Designing a nanobody against a flatfish eotaxin-like protein

The target is an eotaxin-like protein, or possibly one domain of it, from flatfish (Pleuronectoidei).

Target sequence: MLCTLLLAPGPVDPNILYVIEMCGGVHAEVVVDCCLSTTDKFFPLIRIESYKLQEAGQGCDISATVFITKTEKTVCIVHPTEENKKTKWVQTHIEYLEKKKKKAEKSS

The binder is a 121-residue nanobody, with the starting sequence: QVQLQESGGGLVQAGGSLRLSCTYSGQILSDLEIGWFRQAPGKERETVATIILSIGLTQYADAVKGRFTISRDNAKDTVYLEMNSLKPEDTAVYYCASADEYGDYFGDYNWGQGTQVTVSS

The target's site centres on a loop carrying Phe42, Phe43 and Pro44, followed by helical Leu45, Ile46 and Arg47. Around it lie Lys70, Thr71, Lys73, Val75 and a helical stretch from Lys86 to Tyr96. Numbering is sequential along each chain, without an antibody scheme.

Nothing here has been made or tested, so all structures and binding effects are predictions. Each mutant carries swaps in the binder and is compared with the incumbent, the best design so far.

1. What affinity change is expected from glutamate 33 to glutamine with leucine 57 to methionine? Result: A large predicted decrease. In the incumbent, Glu33 in CDR1 hydrogen-bonds to the target backbone at Leu45 and Ile46, while Leu57 in CDR2 rests against target Tyr96. The mutant has no reliable modelled placement. Backbone NH groups at a helix start often favor a carboxylate, which glutamine lacks, though either swap could be responsible.

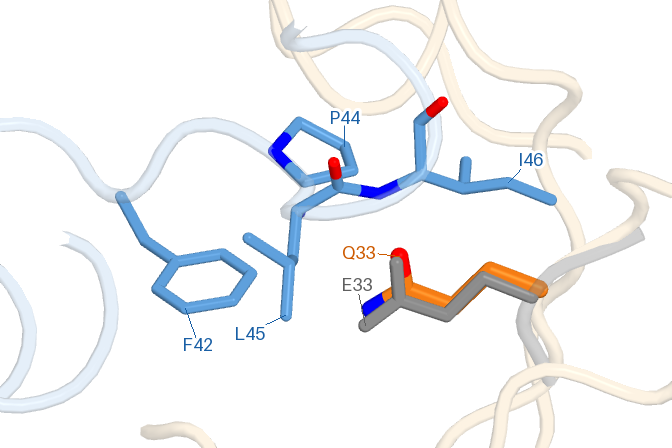
Glutamate 33 to glutamine, overlaid on the earlier pose near target Leu45 and Ile46, with the old side chain gray, the new orange and the target blue. Only one of the repeated predictions is pictured each time, with dashes for its possible hydrogen bonds; the description keeps to bonds found in a majority of the models.

2. Does aspartate 31 to threonine with aspartate 100 to tyrosine enhance predicted affinity over the incumbent? Result: No, it is greatly diminished. Asp31 lies against target Ile46, and Asp100 in CDR3 holds target Arg47 through a salt bridge and a backbone hydrogen bond. No dependable complex emerges, perhaps because tyrosine is too bulky there.

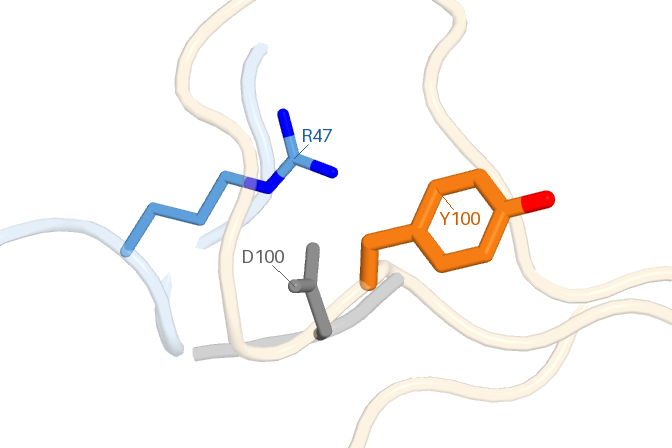
Aspartate 100 to tyrosine beside target Arg47.

3. How do aspartate 100 to glutamate and glycine 103 to asparagine affect affinity? Result: Predicted affinity decreases. Both positions keep their backbone hydrogen bonds to target Arg47, and Asn103 adds packing against it. However, the arginine loses its salt bridges to binder positions 100 and 108. The larger side chains may disturb the loop's fit even though its charge is preserved.

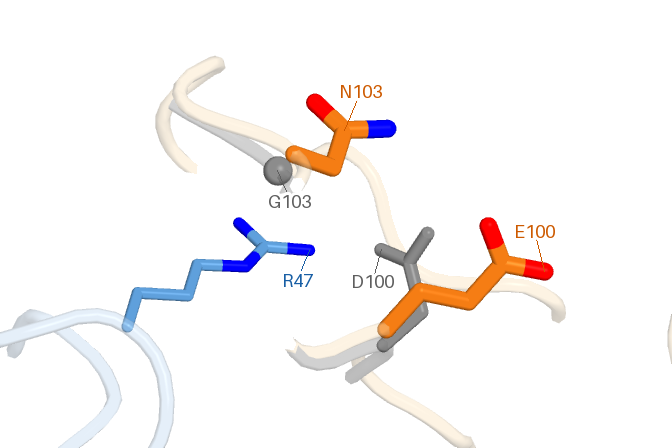
Aspartate 100 to glutamate and glycine 103 to asparagine around target Arg47.

4. What do glutamate 101 to aspartate and tyrosine 109 to isoleucine do to binding? Result: They severely impair predicted binding. The incumbent's Glu101 lies along target Ile46 and forms a salt bridge with Lys70, while its Tyr109 covers target Pro44. The mutant's position is uncertain. Aspartate may fall short of the lysine, and isoleucine offers the proline no flat ring.

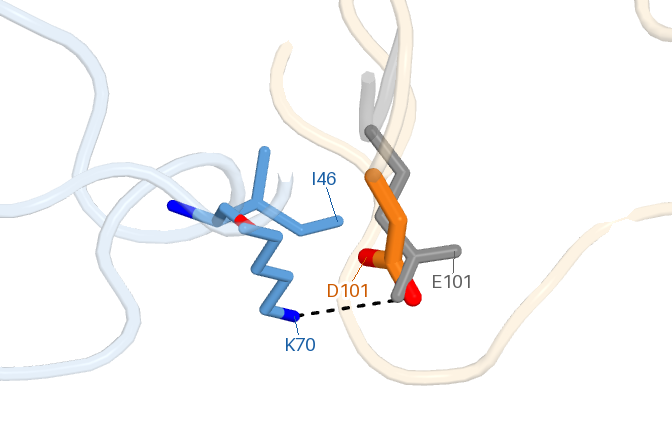
Glutamate 101 to aspartate near target Ile46 and Lys70.

5. Before ordering aspartate 108 to arginine with tyrosine 109 to isoleucine, should we expect binding to be hurt? Result: Yes, predicted binding suffers badly. Asp108 pairs with target Arg47, so arginine could replace attraction with repulsion, and the ring over target Pro44 disappears again. Without a trustworthy complex, the two effects cannot be separated.

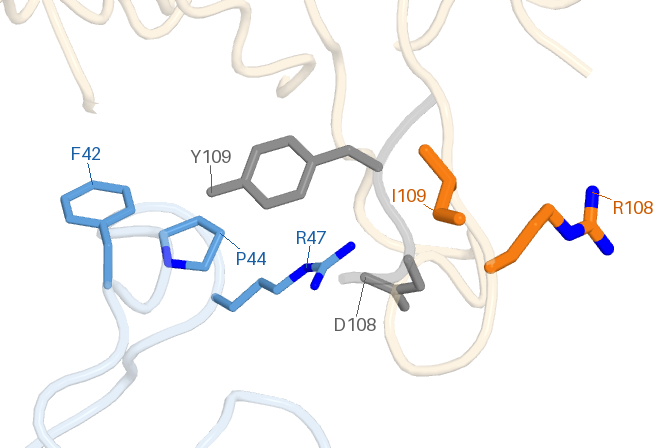
Aspartate 108 to arginine and tyrosine 109 to isoleucine, overlaid on the earlier pose near target Phe42, Pro44 and Arg47.

6. What happens to affinity with aspartate 100 to tyrosine and tyrosine 109 to isoleucine? Result: Predicted affinity falls sharply. The swaps alter the residues meeting target Arg47 and Pro44, and no convincing arrangement is found. Both have appeared in earlier losing mutants, so suspicion falls on each.

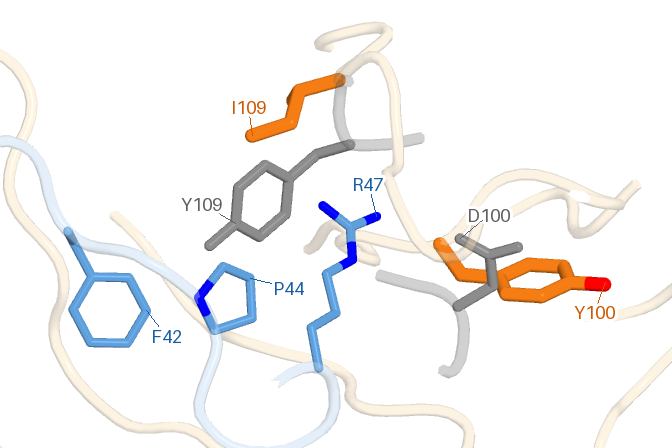
Aspartate 100 to tyrosine and tyrosine 109 to isoleucine, overlaid on the earlier pose near target Phe42, Pro44 and Arg47.

7. What affinity change is expected from glycine 103 to serine with aspartate 108 to tryptophan? Result: A predicted increase, and both swaps enter the incumbent. Position 108 gives up its salt bridge to target Arg47 and instead packs against Phe42 and Pro44. The binder's Thr47 and Thr50 also reach target Phe42. Ser103 only grazes the target, losing glycine's backbone hydrogen bond to Arg47. Burying the nonpolar loop plausibly outweighs the lost polar contacts.

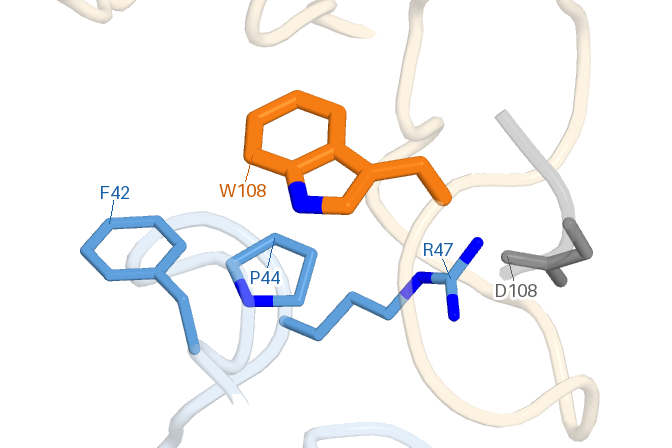
Aspartate 108 to tryptophan beside target Phe42, Pro44 and Arg47.

8. Does glutamate 33 to valine with glutamine 59 to alanine enhance predicted affinity over the incumbent? Result: No, it is much diminished. Valine cannot reproduce Glu33's hydrogen bonds to the target backbone. Alanine cannot replace Gln59 in CDR2, which touches target Thr92 and hydrogen-bonds to His93. Removing both polar anchors may explain why the mutant finds no secure placement.

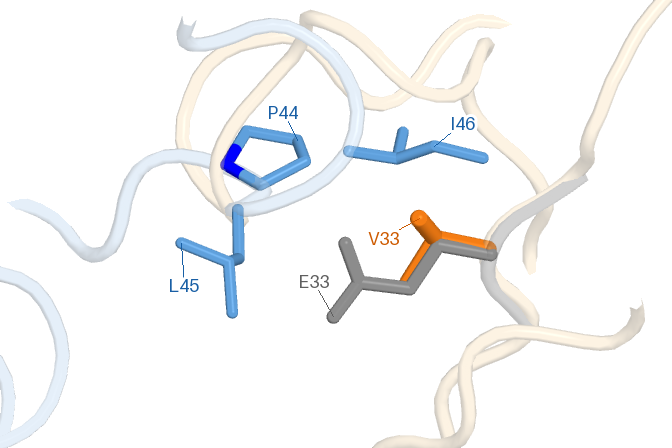
Glutamate 33 to valine, overlaid on the earlier pose near target Pro44, Leu45 and Ile46.

9. How do tyrosine 105 to serine and phenylalanine 106 to aspartate affect affinity? Result: Predicted affinity increases, and both swaps are carried forward. Ser105 keeps the backbone hydrogen bond to target Arg47, which needs no ring. Phe106 packs against target Thr39, Phe43 and Val75, whereas Asp106 makes no lasting contact. These changes alone do not explain the gain. The binder's Trp108 now also covers Phe43 and Val75, so the phenylalanine may have been competing for that surface.

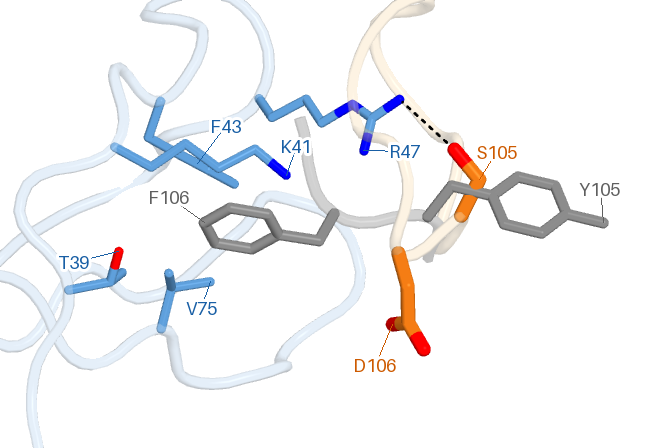
Tyrosine 105 to serine and phenylalanine 106 to aspartate near target Thr39, Phe43, Arg47 and Val75.

10. What do threonine 50 to serine and tyrosine 102 to glycine do to binding? Result: They impair predicted binding. Ser50 still meets target Phe42. Tyr102 lies against target Lys70 and Thr71, but glycine merely brushes the threonine. The binder's Trp108 also loses packing on target Lys41 and Phe43, though it gains a hydrogen bond to the Phe42 backbone. The missing tyrosine ring seems the likelier cost.

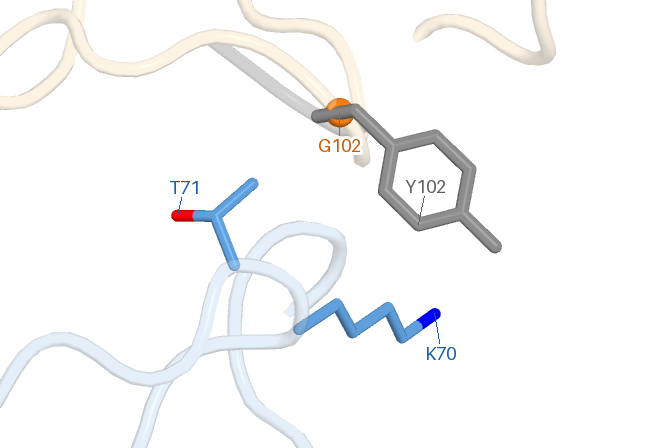
Tyrosine 102 to glycine beside target Lys70 and Thr71.

11. Before ordering serine 103 to glycine with tryptophan 108 to aspartate, should we expect binding to be hurt? Result: Yes, predicted binding suffers. These swaps restore two starting residues. Trp108 spans target Lys41 through Pro44 and Val75, whereas aspartate hardly reaches even Arg47. Ser103's current hydrogen bond to that arginine also goes. With binder Phe106 already gone, the nonpolar patch probably lacks cover.

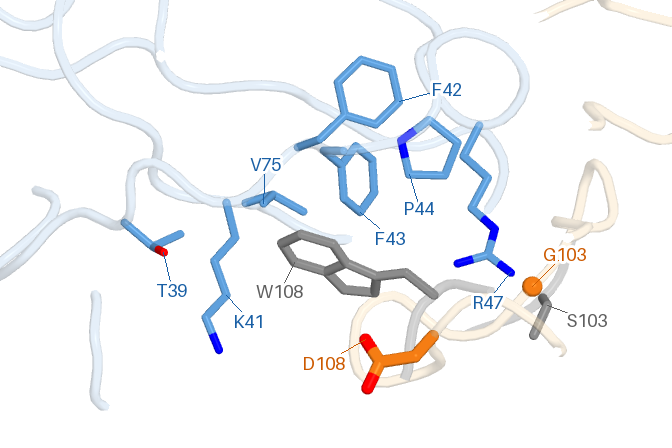
Serine 103 to glycine and tryptophan 108 to aspartate near target Phe42, Phe43, Pro44, Arg47 and Val75.

12. What happens to affinity with aspartate 31 to glutamate and glutamate 33 to serine? Result: Predicted affinity falls steeply. Both original residues touch target Ile46, and the mutant cannot be placed with confidence. Serine is probably too short to replace Glu33's bonds to the target backbone, and a glutamate at position 31 does not appear to compensate.

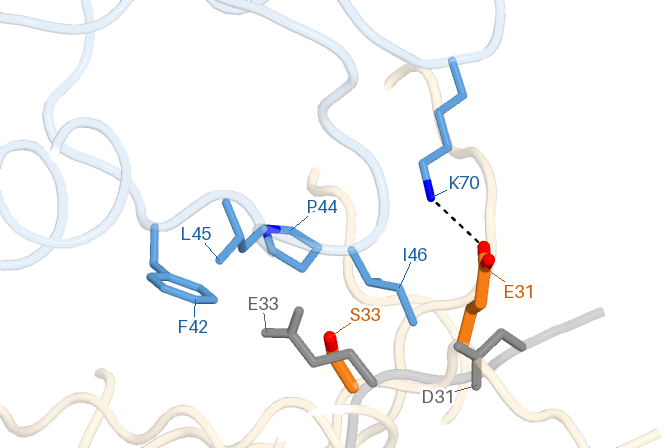
Aspartate 31 to glutamate and glutamate 33 to serine near target Pro44, Leu45 and Ile46.

13. What affinity change is expected from isoleucine 52 to valine with aspartate 100 to tyrosine? Result: A large predicted decrease. Ile52 in CDR2 touches target Leu45 and Ile46, while the shorter valine reaches only Ile46. Tyr100 makes scant contact, and binder positions 100 and 108 both lose backbone hydrogen bonds to target Arg47. The ring seems to disturb the loop without adding useful packing.

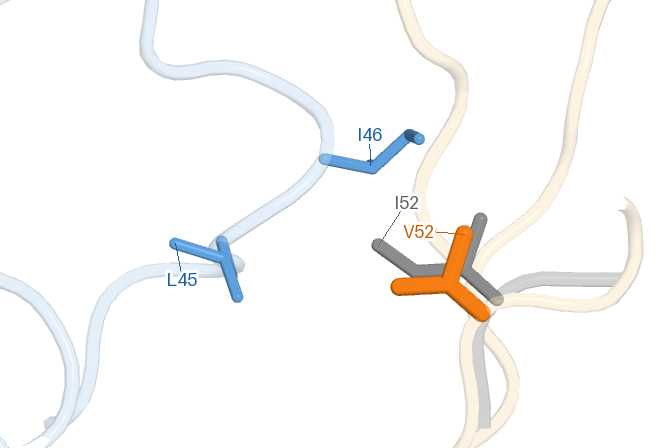
Isoleucine 52 to valine beside target Leu45 and Ile46.

14. Does aspartate 100 to tyrosine with glycine 107 to arginine enhance predicted affinity over the incumbent? Result: No, it is heavily diminished. Asp100's backbone bonds to target Arg47, Gly107 has no stable target contact, and the mutant yields no credible complex. Arginine brings bulk and positive charge toward a basic site, but Tyr100 has accompanied large losses with every partner.

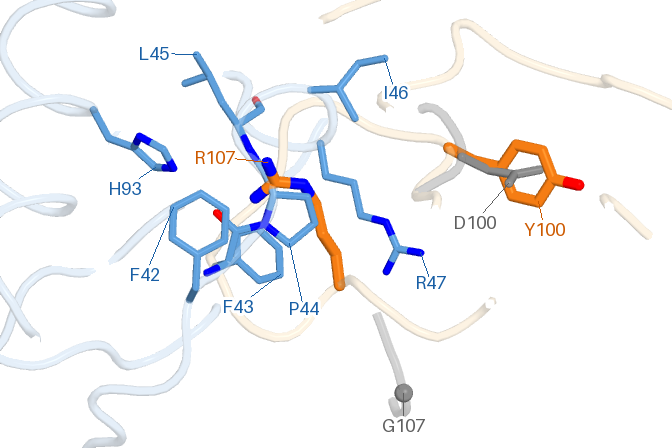
Aspartate 100 to tyrosine and glycine 107 to arginine, overlaid on the earlier pose near target Phe42 through Arg47.

15. How do glutamate 101 to arginine and tyrosine 102 to proline affect affinity? Result: Predicted affinity decreases greatly. Arg101 loses the salt bridge to target Lys70 and the packing on Ile46, ending up at the fringe of Arg47. Pro102 retains only a faint touch on target Thr71. Charge reversal and a constrained backbone probably both work against the fit around Lys70.

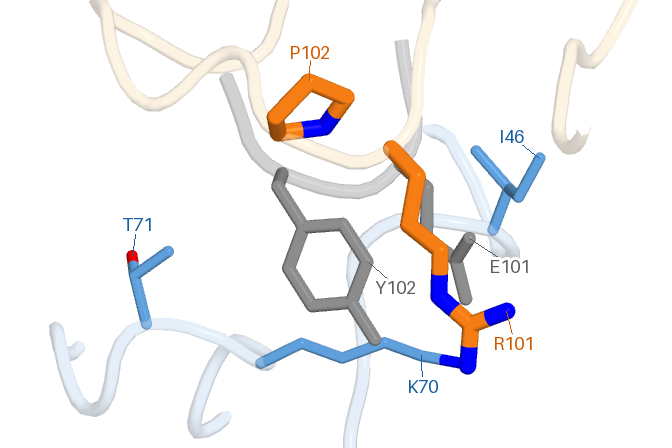
Glutamate 101 to arginine and tyrosine 102 to proline near target Ile46, Lys70 and Thr71.

16. What do isoleucine 52 to valine and tyrosine 102 to lysine do to binding? Result: They impair predicted binding. Valine again loses target Leu45. Lys102 gives up the tyrosine's packing on target Lys70 and scarcely meets Thr71, as might be expected between like charges. The loss is milder than in mutant 13, which shares Val52, suggesting that Tyr100 is costlier than Lys102.

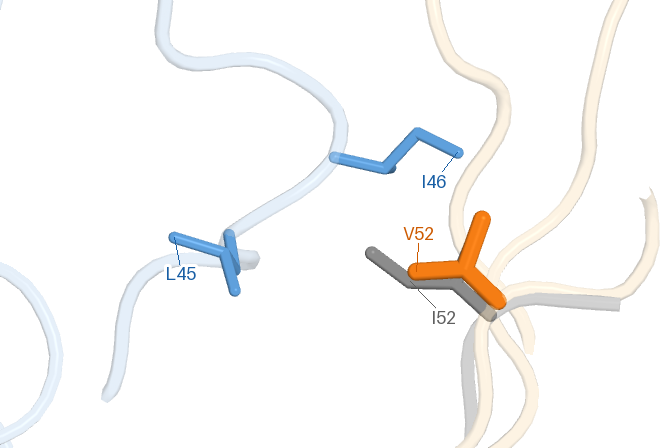
Isoleucine 52 to valine beside target Leu45 and Ile46.

17. Before ordering aspartate 31 to leucine with glutamate 33 to arginine, should we expect binding to be hurt? Result: Yes, predicted binding suffers severely. Leucine might suit target Ile46, where Asp31 rests, but arginine cannot accept backbone hydrogen bonds as Glu33 presumably does. The complex is again unresolved, as with every replacement of Glu33, although each comes with a second swap.

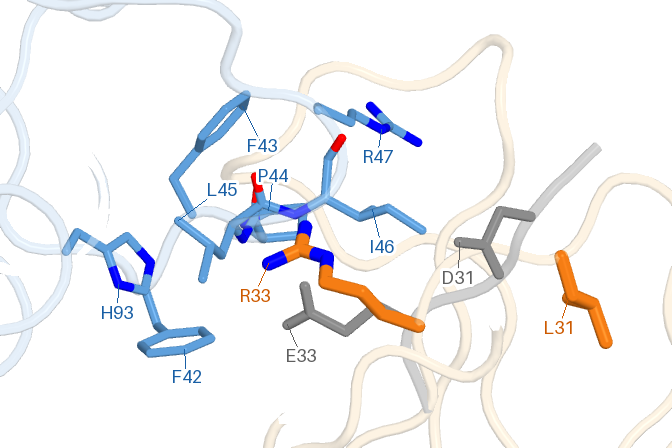
Aspartate 31 to leucine and glutamate 33 to arginine, overlaid on the earlier pose near target Phe42 through Arg47.

18. What happens to affinity with leucine 57 to glycine and tyrosine 109 to phenylalanine? Result: Predicted affinity falls a long way. Glycine abandons the contact with target Tyr96. Phe109 loses the tyrosine's packing on target Phe42 and Pro44, only skimming Arg47, and the binder's framework Phe37 loses Phe42 too. A ring alone may be insufficient at position 109, or losing Leu57 may shift the whole interface.

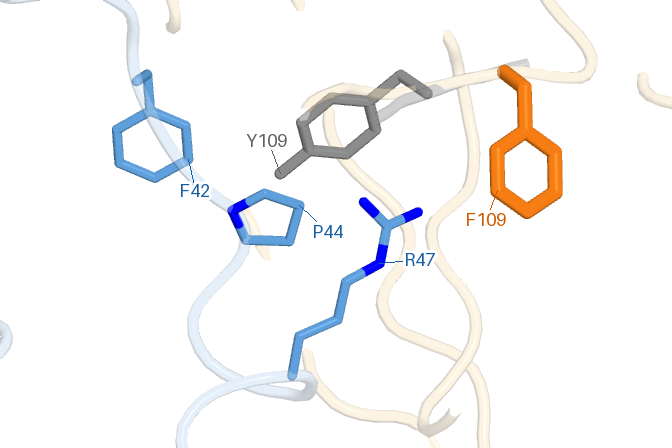
Tyrosine 109 to phenylalanine near target Phe42, Pro44 and Arg47.

19. What affinity change is expected from aspartate 100 to serine with tyrosine 109 to tryptophan? Result: A predicted increase, and both swaps are kept. Trp109 preserves the packing on target Phe42 and Pro44 and adds a hydrogen bond to the Phe42 backbone, probably through its indole NH. Ser100 has little contact, and binder positions 100 and 108 lose their backbone bonds to target Arg47. The tryptophan offers the likelier explanation, but neither swap is tried alone.

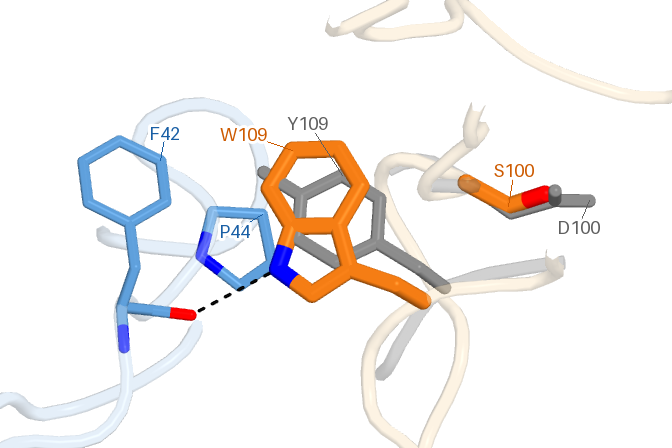
Aspartate 100 to serine and tyrosine 109 to tryptophan near target Phe42 and Pro44.

Mutant 19 is the best design overall, with a confidently modelled interface and far better predicted binding than the start. It carries Ser100, Ser103, Ser105, Asp106, Trp108 and Trp109, all in CDR3.

Final sequence: QVQLQESGGGLVQAGGSLRLSCTYSGQILSDLEIGWFRQAPGKERETVATIILSIGLTQYADAVKGRFTISRDNAKDTVYLEMNSLKPEDTAVYYCASASEYSDSDGWWNWGQGTQVTVSS

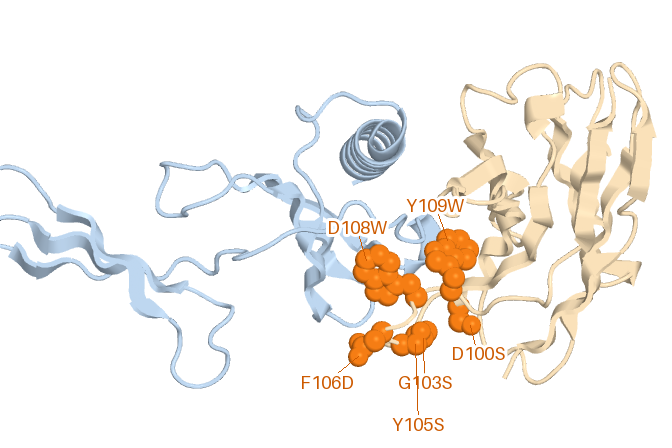
The whole final complex, with the target pale blue, the binder pale orange and the side chains changed from the start as orange spheres.

What does this target want from a binder? The predictions favor broad aromatic cover of its nonpolar loop. Binder Trp108 spans target Thr39, Lys41, Phe42, Phe43, Val75 and Ile77, while Trp109 combines packing on Phe42 and Pro44 with a backbone hydrogen bond. Binder Phe37, Thr47 and Thr50 also surround Phe42.

They also favor keeping the starting anchors: Glu33 at the target's Leu45–Ile46 backbone, Glu101 and Tyr102 at target Lys70, Ile52 and Leu57 against target Leu45 and Tyr96, and Gln59 at target His93. The framework's Glu44 and Asp62 pair with target Lys86 and Lys88, though neither is varied. Near target Arg47, small residues serve at binder positions 100, 103 and 105, and the final design has no salt bridge to that arginine.

The predictions argue against replacing Glu33, putting tyrosine at 100 or isoleucine at 109, trimming the nonpolar contacts, and adding positive charge to CDR3. Because every mutant carries two swaps, these preferences for individual positions remain inferences.